A nanobody against an opossum galectin

An aspartate in a short loop, just past the end of a strand, was the most distinctive residue of this site on a galectin from Monodelphis domestica. Beside it, neighbouring strands offered a mixture of hydrophobic and charged side chains. The binder was a nanobody of 115 residues, numbered here sequentially along the chain, as is the target. All structures and binding changes described are computed predictions, not observations.

Target sequence: SLQKLEIKDLNLQPGTKIEIEGVIPPAPRHFVINCAQDHDTIGFHFNPRFNRFRDKNIIVCNFKKDDGWGNEQKDTNFPFKPGTQTKVCIDFEKTAFHVTLPNGCEIQFPNHLNLDTINLLEVKADFELRSLAFK

Starting nanobody: EVQLVESGGGLVQAGESLRLSCAASGSIAGSQLVGWYRQPPGKQREGVAAILRGGIIWYAESVKGRFAISKANAKNTVYLQMNSLRPEDTAVYYCKVQTDDDDYWGQGTQVTVSS

Here is the predicted structure of the unmutated complex.
């Protein structure tokens, strides 16, 4: 099982759909999917938190630039279950990232950094990747 | 330090097949990613296919069903079988090995598909 996966040099263009399937372990704290230029420039940080810091069953979205994190966007519509296989779809667009959750609901997060490409995809923490597709 | 040497490129007609090989000077087992990227004329380098740690394979949508990536860990070699080639597959093809610490690229091999 991978604790951290990085795919670099992707050069994904706006209009790309990223389909990610994986298994959530039985006692998770959180998992992370980052869509980024590099480790210091994250256009979309997608962080479902089962139990992390003060957050319980909350999806946290943010961005990161050299000077730090932006303001968190939180969503309480939390369809992820410990010990299950799940799917997350991220549509990268010029103005925003659109996430389709396993229950069919959507989260939208603005492209605050105005990234023209996604060069780095990271999947970290309590998520065991099973399938990855770029459409 | 890992050195990567691509081979198998060339000029072919549309509909034909080519098989690319990438020989690594060291072990590729345990790498985060071993794969193929390509740079079409006048365009930026793009991902083609990769085998991720754990054996997960991904393909660019434009090559899915036509290309097949594989590796032979005992030979430290990554392959790309390219079937039903099209003129838009024309590019310099690069082998990549991505470890936890470093990225390694081959020098590239030219694939040209004529109509």
């Amino acid at each position: 099982s991978l604790q951290k996966l990085e795919i670099k040099d992707l050069n994904l263009q706006p209009g790309t759909k990223i389909e990610i399937e994986g298994v959530i372990p039985p006692a998770p704290r959180h998992f992370v999917i980052n869509c980024a230029q590099d480790h210091d420039t994250i256009g979309f940080h997608f962080n479902p938190r089962f139990n992390r810091f003060r957050d319980k069953n909350i999806i946290v979205c943010n961005f990161k630039k050299d000077d730090g994190w932006g303001n968190e966007q939180k969503d309480t519509n939390f369809p992820f279950k410990p010990g299950t296989q799940t799917k997350v779809c991220i549509d990268f667009e010029k103005t925003a990232f659109h996430v389709t959750l396993p229950n069919g609901c959507e989260i939208q997060f603005p492209n605050h950094l105005n990234l023209d490409t996604i060069n780095l995809l990271e999947v970290k923490a309590d998520f065991e990747l099973r399938s990855l597709a770029f459409k | 330090e890992v050195q990567l040497v691509e081979s198998g490129g060339g000029l072919v007609q549309a509909g034909e097949s080519l098989r690319l090989s990438c020989a690594a000077s060291g072990s590729i087992a345990g790498s985060q990613l071993v794969g193929w990227y390509r740079q079409p004329p006048g365009k930026q380098r793009e991902g083609v296919a990769a085998i991720l740690r754990g054996g997960i394979i991904w393909y660019a949508e434009s090559v899915k069903g036509r290309f097949a990536i594989s590796k032979a860990n005992a030979k430290n070699t990554v392959y790309l079988q390219m079937n039903s080639l099209r003129p838009e597959d024309t590019a310099v093809y690069y082998c990549k090995v991505q470890t936890d610490d470093d990225d390694y690229w081959g020098q590239g091999t030219q694939v040209t598909v004529s109509s």

The aspartate was the target's Asp9. In the starting model it formed a salt bridge with the nanobody's Lys96 and lay against framework residues Tyr37 and Trp105. CDR3 also met the target's Glu6 and Lys8, while CDR2 covered a hydrophobic patch around Ile7 and Leu132. Each trial edited the nanobody and was compared with the baseline, the best design up to that point.

The first trial made the edit W58L in CDR2, where the tryptophan had rested on the target's Ile7, Leu10, Leu132 and Phe134. Under W58L, the predicted affinity barely moved, and the baseline stayed. Leucine reached only Leu132. That it did about as well suggested that the full bulk of tryptophan brought little net benefit.

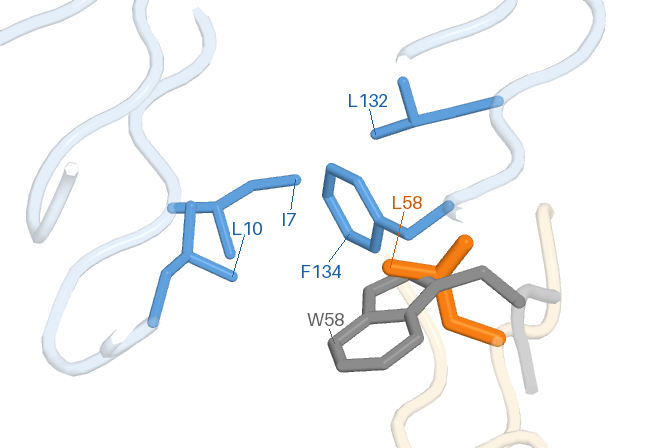
W58L beside target residues Ile7, Leu10, Leu132 and Phe134, with the old side chain gray, the new one orange and the target blue. Here and below, any dashes link polar atoms that lie close in one sampled model; only those that persist from model to model count as bonds in the text.

The next edit, L52I, changed a CDR2 leucine that lay against the target's Leu5 and Ile7. The sequence containing L52I was predicted to bind about as tightly as the baseline and was not kept. Isoleucine met the same residues, so either branching pattern apparently suited this hydrophobic surface.

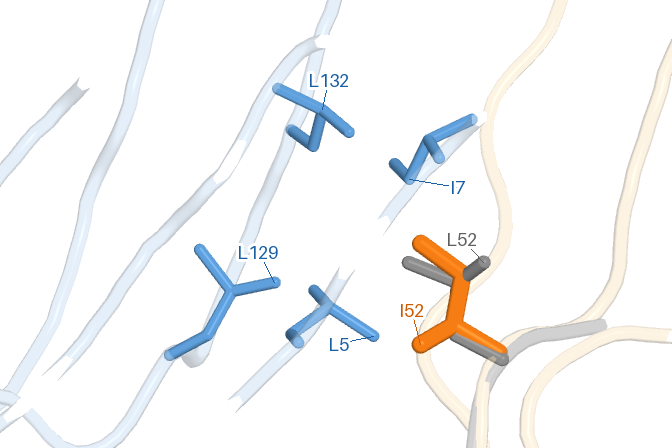
L52I with target residues Leu5, Ile7, Leu129 and Leu132.

The third trial combined I56T and Y59I in CDR2. Ile56 had packed against the target's Leu129 and Arg130, while Tyr59 only grazed Phe134. With this pair, modelled binding dropped steeply, and both edits were discarded. No reliable placement on the target emerged. Threonine may have brought an unwelcome hydroxyl to a nonpolar contact, but the loss of the tyrosine could also have been responsible.

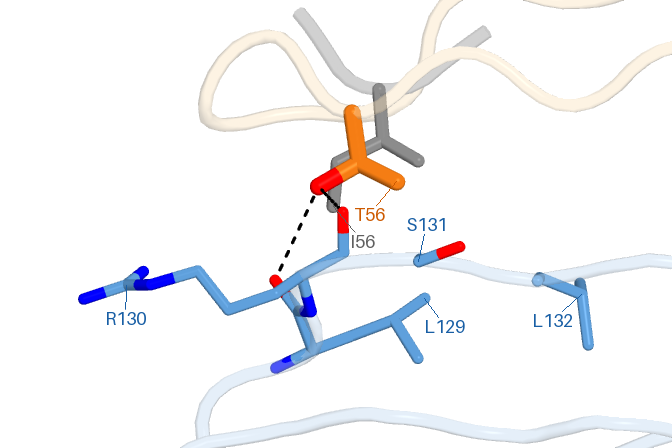
I56T with target residues Leu129, Arg130, Ser131 and Leu132.

W58F returned to the tryptophan lying across the target's Ile7, Leu10, Leu132 and Phe134. The W58F variant showed better predicted binding and became the baseline. Phenylalanine kept that whole set of partners. Its ring probably struck a useful balance, spanning more of the patch than leucine while fitting it more easily than the larger indole.

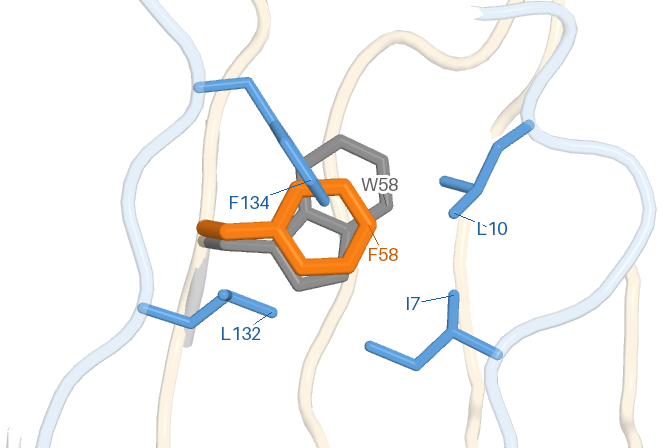
W58F with target residues Ile7, Leu10, Leu132 and Phe134.

R53I replaced a CDR2 arginine that had no lasting contact with the target. Under R53I, the computed affinity moved downward, and the arginine was retained. Isoleucine brushed the target's Gln3 and Leu5, which did not explain the decline.

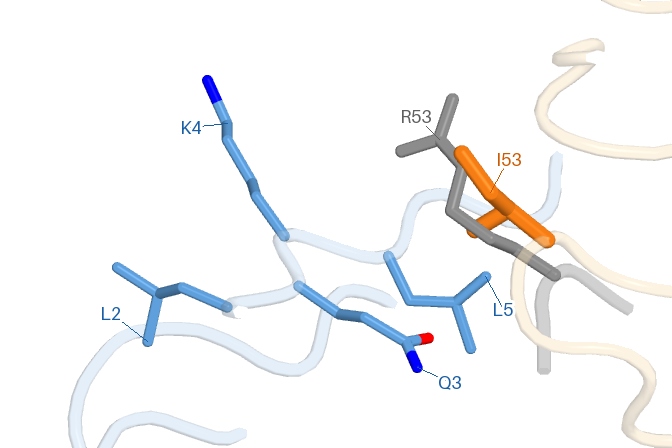
R53I with target residues Leu2, Gln3, Lys4 and Leu5.

F58D put an aspartate in place of the ring covering the target's Ile7, Leu10, Leu132 and Phe134. The sequence containing F58D was predicted to bind far more loosely and was set aside. Its position on the target became uncertain. Burying a carboxylate strips away its water, and these hydrophobic residues probably offered nothing in return.

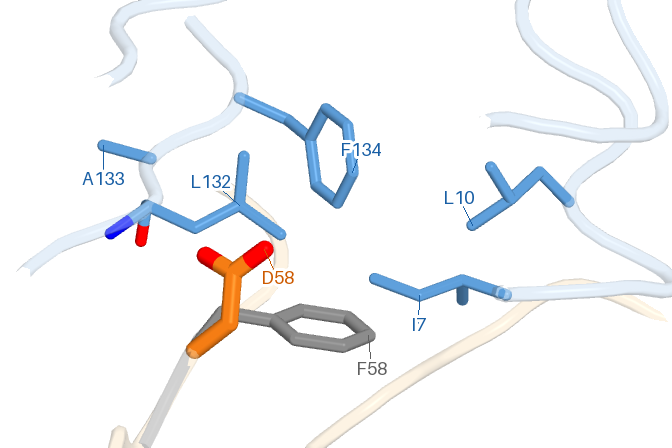
F58D laid onto the earlier design's pose, with target residues Ile7, Leu10, Leu132, Ala133 and Phe134.

The following trial was I56E. In the current baseline, Ile56 lay along the target's Leu129, Arg130 and Ser131. With glutamate there, binding fell sharply in the model, and the edit was rejected. The complex had no dependable arrangement. Although Arg130 might seem to invite an acid, the result suggested that this spot served for nonpolar packing. Nearness to an arginine does not guarantee a salt bridge.

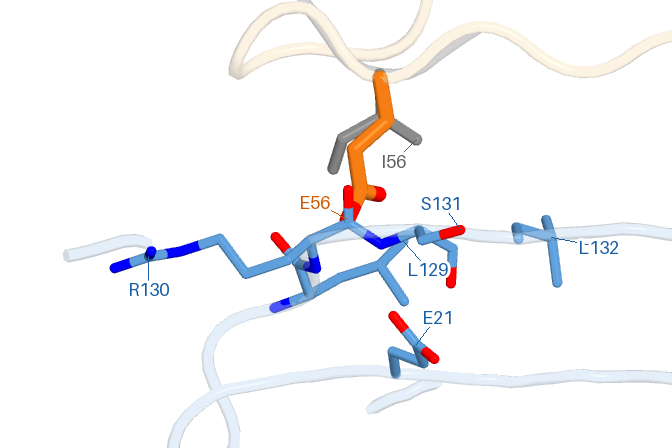
I56E laid onto the earlier design's pose, with target residues Glu21, Leu129, Arg130, Ser131 and Leu132.

Q32M in CDR1 and D101E in CDR3 were made together. Gln32 had only skimmed the target's Leu5 and Glu6, and Asp101 had no consistent partner. The double variant showed better predicted binding, and both edits entered the baseline. Methionine settled against Leu5 and Glu6, while Glu101 remained without a steady contact. A flexible nonpolar side chain beside a leucine was a plausible source of the gain, but neither edit was tested alone.

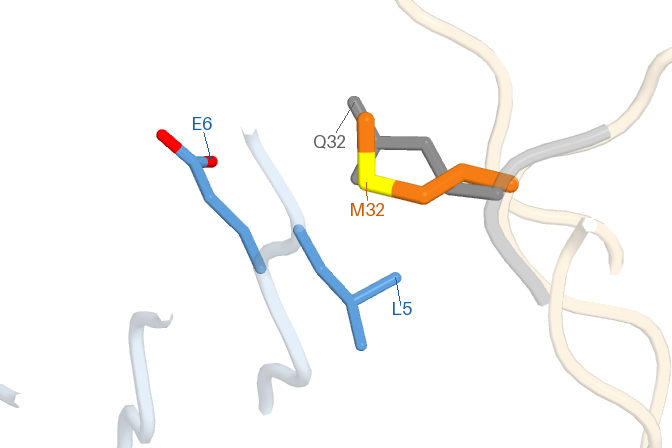
Q32M with target residues Leu5 and Glu6.

D103Y altered a CDR3 aspartate that formed a salt bridge with the target's Lys8 but also sat near the like charge of Asp9. Under D103Y, the predicted affinity moved far downward, so the aspartate stayed. The model could not place this variant with confidence. Any relief from repulsion was probably outweighed by the lost ion pair or the added bulk.

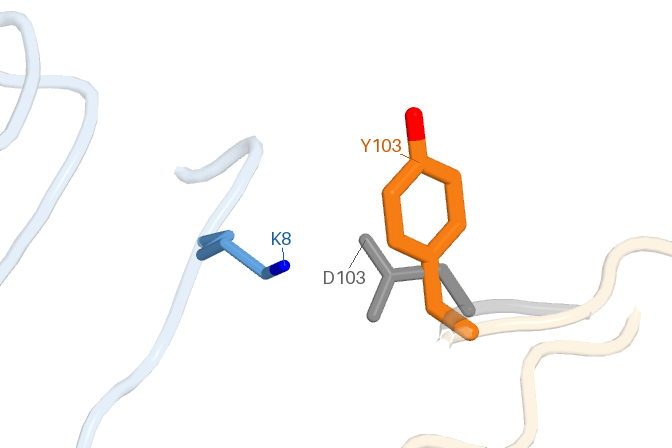
D103Y laid onto the earlier design's pose, with target residue Lys8.

I56N exchanged the isoleucine on the target's Leu129, Arg130 and Ser131 for a neutral amide of similar size. The sequence containing I56N was computed to bind much more loosely and was dropped. No trustworthy binding geometry was found. Taken with the glutamate result, this suggested that polarity was unwelcome here even without a charge.

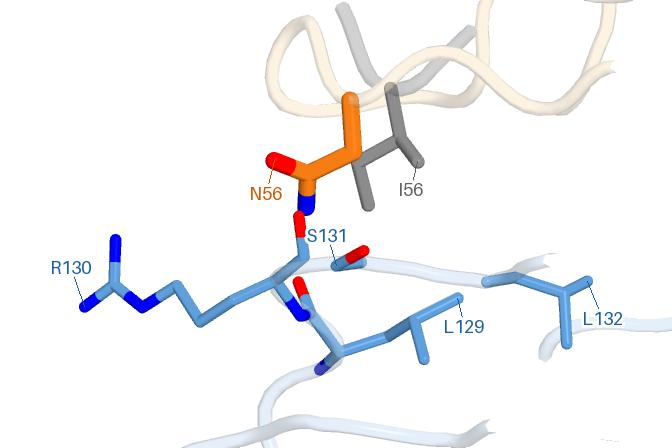
I56N with target residues Leu129, Arg130, Ser131 and Leu132.

The next trial paired L33I with I56Y. Leu33, in CDR1, had lightly touched the target's Ile7, and Ile56 still lay on Leu129, Arg130 and Ser131. With these edits, modelled binding dropped heavily, and neither was carried forward. The docking was again uncertain. Tyrosine may have been too large for the space, although the change at position 33 could have contributed.

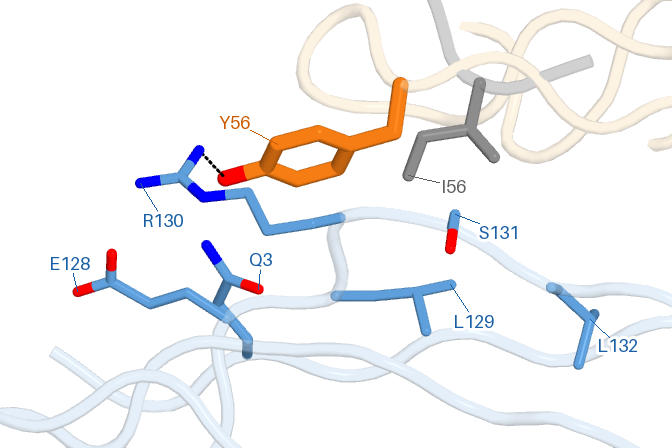
I56Y with target residues Gln3, Glu128, Leu129, Arg130, Ser131 and Leu132.

Q98D changed a CDR3 glutamine that hydrogen-bonded to the backbone of the target's Glu6 and leaned on Lys8. The Q98D variant showed much poorer predicted binding and was not adopted. It lacked a well-defined position on the target. Aspartate is shorter and cannot donate a hydrogen bond from its charged side chain, so it probably lost the backbone link while bringing negative charge near Glu6.

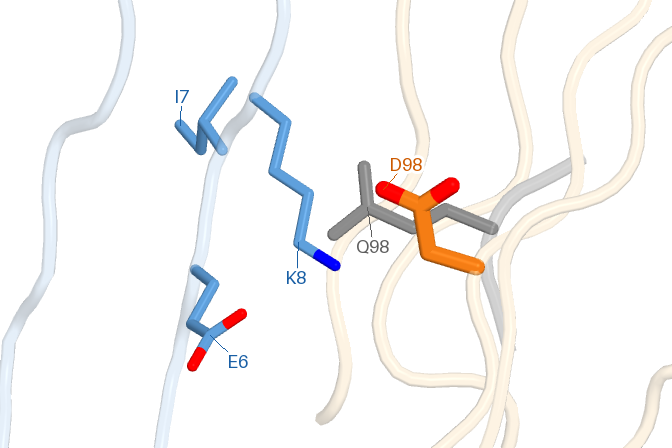
Q98D with target residues Glu6, Ile7 and Lys8.

R53S put a small polar residue in place of the arginine, which still had no regular partner on the target. Under R53S, the computed affinity fell a long way, and the baseline stood. Serine just reached the target's Leu5, and the nanobody's Phe58 lost its contact with Leu10. Since both replacements fared worse, the arginine may have supported the shape of CDR2 or contributed a useful charge, though its own contacts gave no explanation.

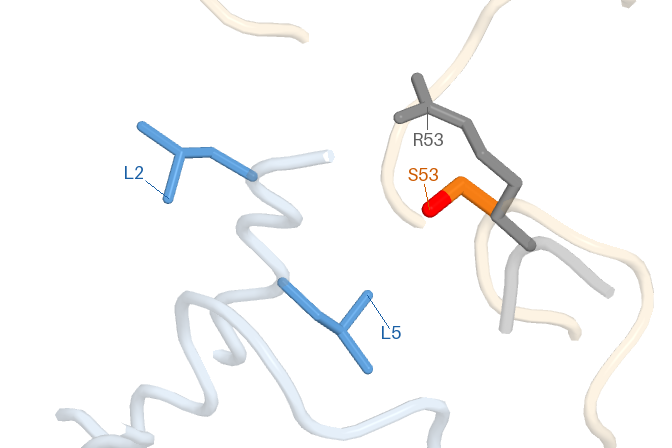
R53S with target residues Leu2 and Leu5.

I56V removed one carbon from the side chain lying on the target's Leu129, Arg130 and Ser131. The sequence containing I56V was predicted to bind more tightly and became the baseline. Valine kept the same partners, so the contacts alone did not account for the gain. It may have fitted a confined space more comfortably while remaining nonpolar, unlike glutamate, asparagine or the similarly shaped threonine.

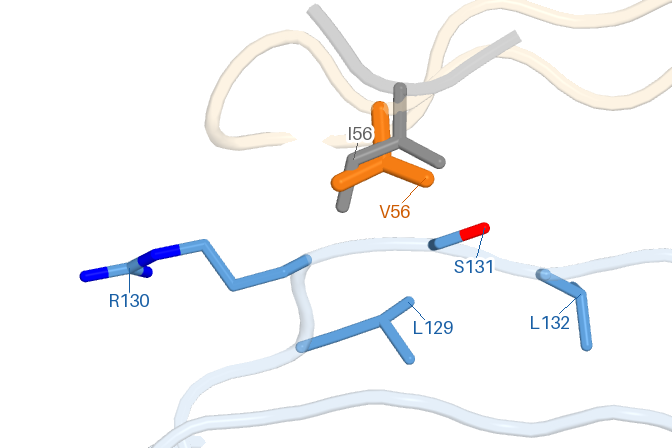
I56V with target residues Leu129, Arg130, Ser131 and Leu132.

M32E and D103S were then combined. Met32 had packed on the target's Leu5 and Glu6, while Asp103 lay against Lys8 and formed a salt bridge with it, close to Asp9. With both changes, predicted binding dropped markedly, and the pair was discarded. Glu32 sat near the like charge of Glu6, Ser103 hardly reached Lys8, and the nanobody's Phe58 slipped off Leu10. New repulsion and a lost salt bridge were both likely costs, but their shares could not be separated.

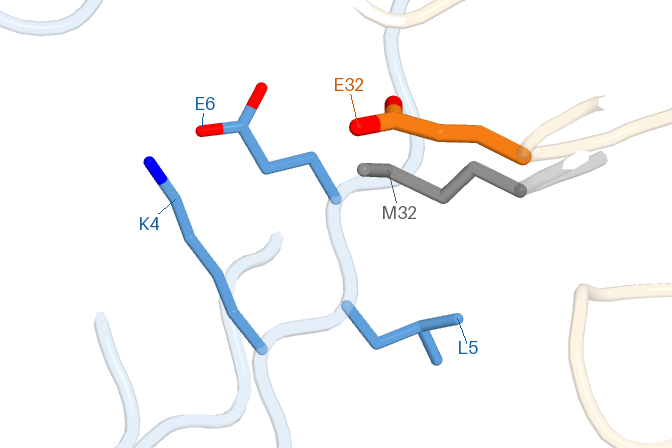
M32E with target residues Lys4, Leu5 and Glu6.

K96Y replaced the CDR3 lysine that formed the salt bridge with the target's Asp9. The K96Y variant showed far poorer binding in the model, and the lysine was kept. No convincing complex was obtained. Tyrosine probably left the aspartate without a countercharge, close to the nanobody's own Asp103, and its ring may also have crowded the site.

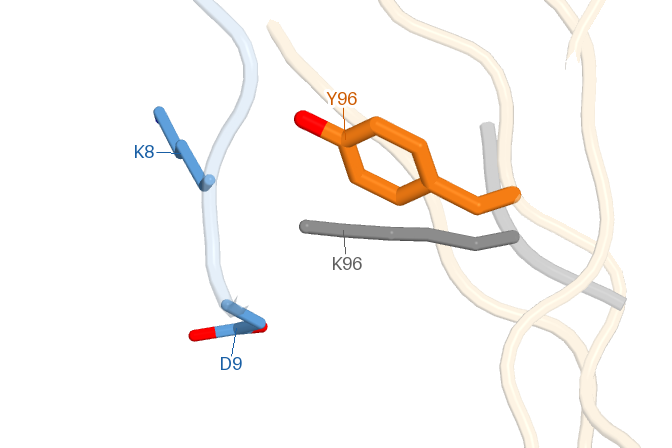
K96Y with target residues Lys8 and Asp9.

The best design overall was the baseline reached with I56V, carrying Q32M, I56V, W58F and D101E. It was predicted to bind far better than the starting nanobody, and its interface was modelled with confidence.

Final nanobody: EVQLVESGGGLVQAGESLRLSCAASGSIAGSMLVGWYRQPPGKQREGVAAILRGGVIFYAESVKGRFAISKANAKNTVYLQMNSLRPEDTAVYYCKVQTDEDDYWGQGTQVTVSS

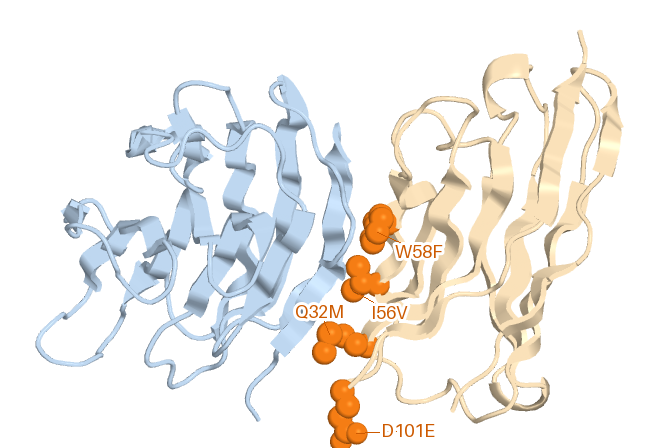
The whole final complex, with the target pale blue, the nanobody pale orange and the side chains that differ from the start as orange spheres.

For this target, the predictions favored a polar grip beside a closely fitted hydrophobic contact. The grip used a lysine at nanobody position 96 for the target's Asp9, an aspartate at 103 for Lys8, and a glutamine at 98 for the backbone of Glu6 and Lys8. Tyr37 and Trp105, neither of which was varied, flanked Asp9, with Tyr37 also hydrogen-bonding to the Lys8 backbone.

On the hydrophobic side, the predictions favored phenylalanine at 58 over the target's Ile7, Leu10, Leu132 and Phe134, a small nonpolar valine at 56 along Leu129 to Ser131, and leucine or isoleucine at 52 near Ile7. Methionine at 32 appeared to suit Leu5 and Glu6, though it was supported only in company with Glu101. The models argued against charge at 58, polar and possibly bulky side chains at 56, acids near the target's Glu6, and giving up either salt bridge. They also favored keeping the nanobody's Arg53, even though it made no steady contact with the target.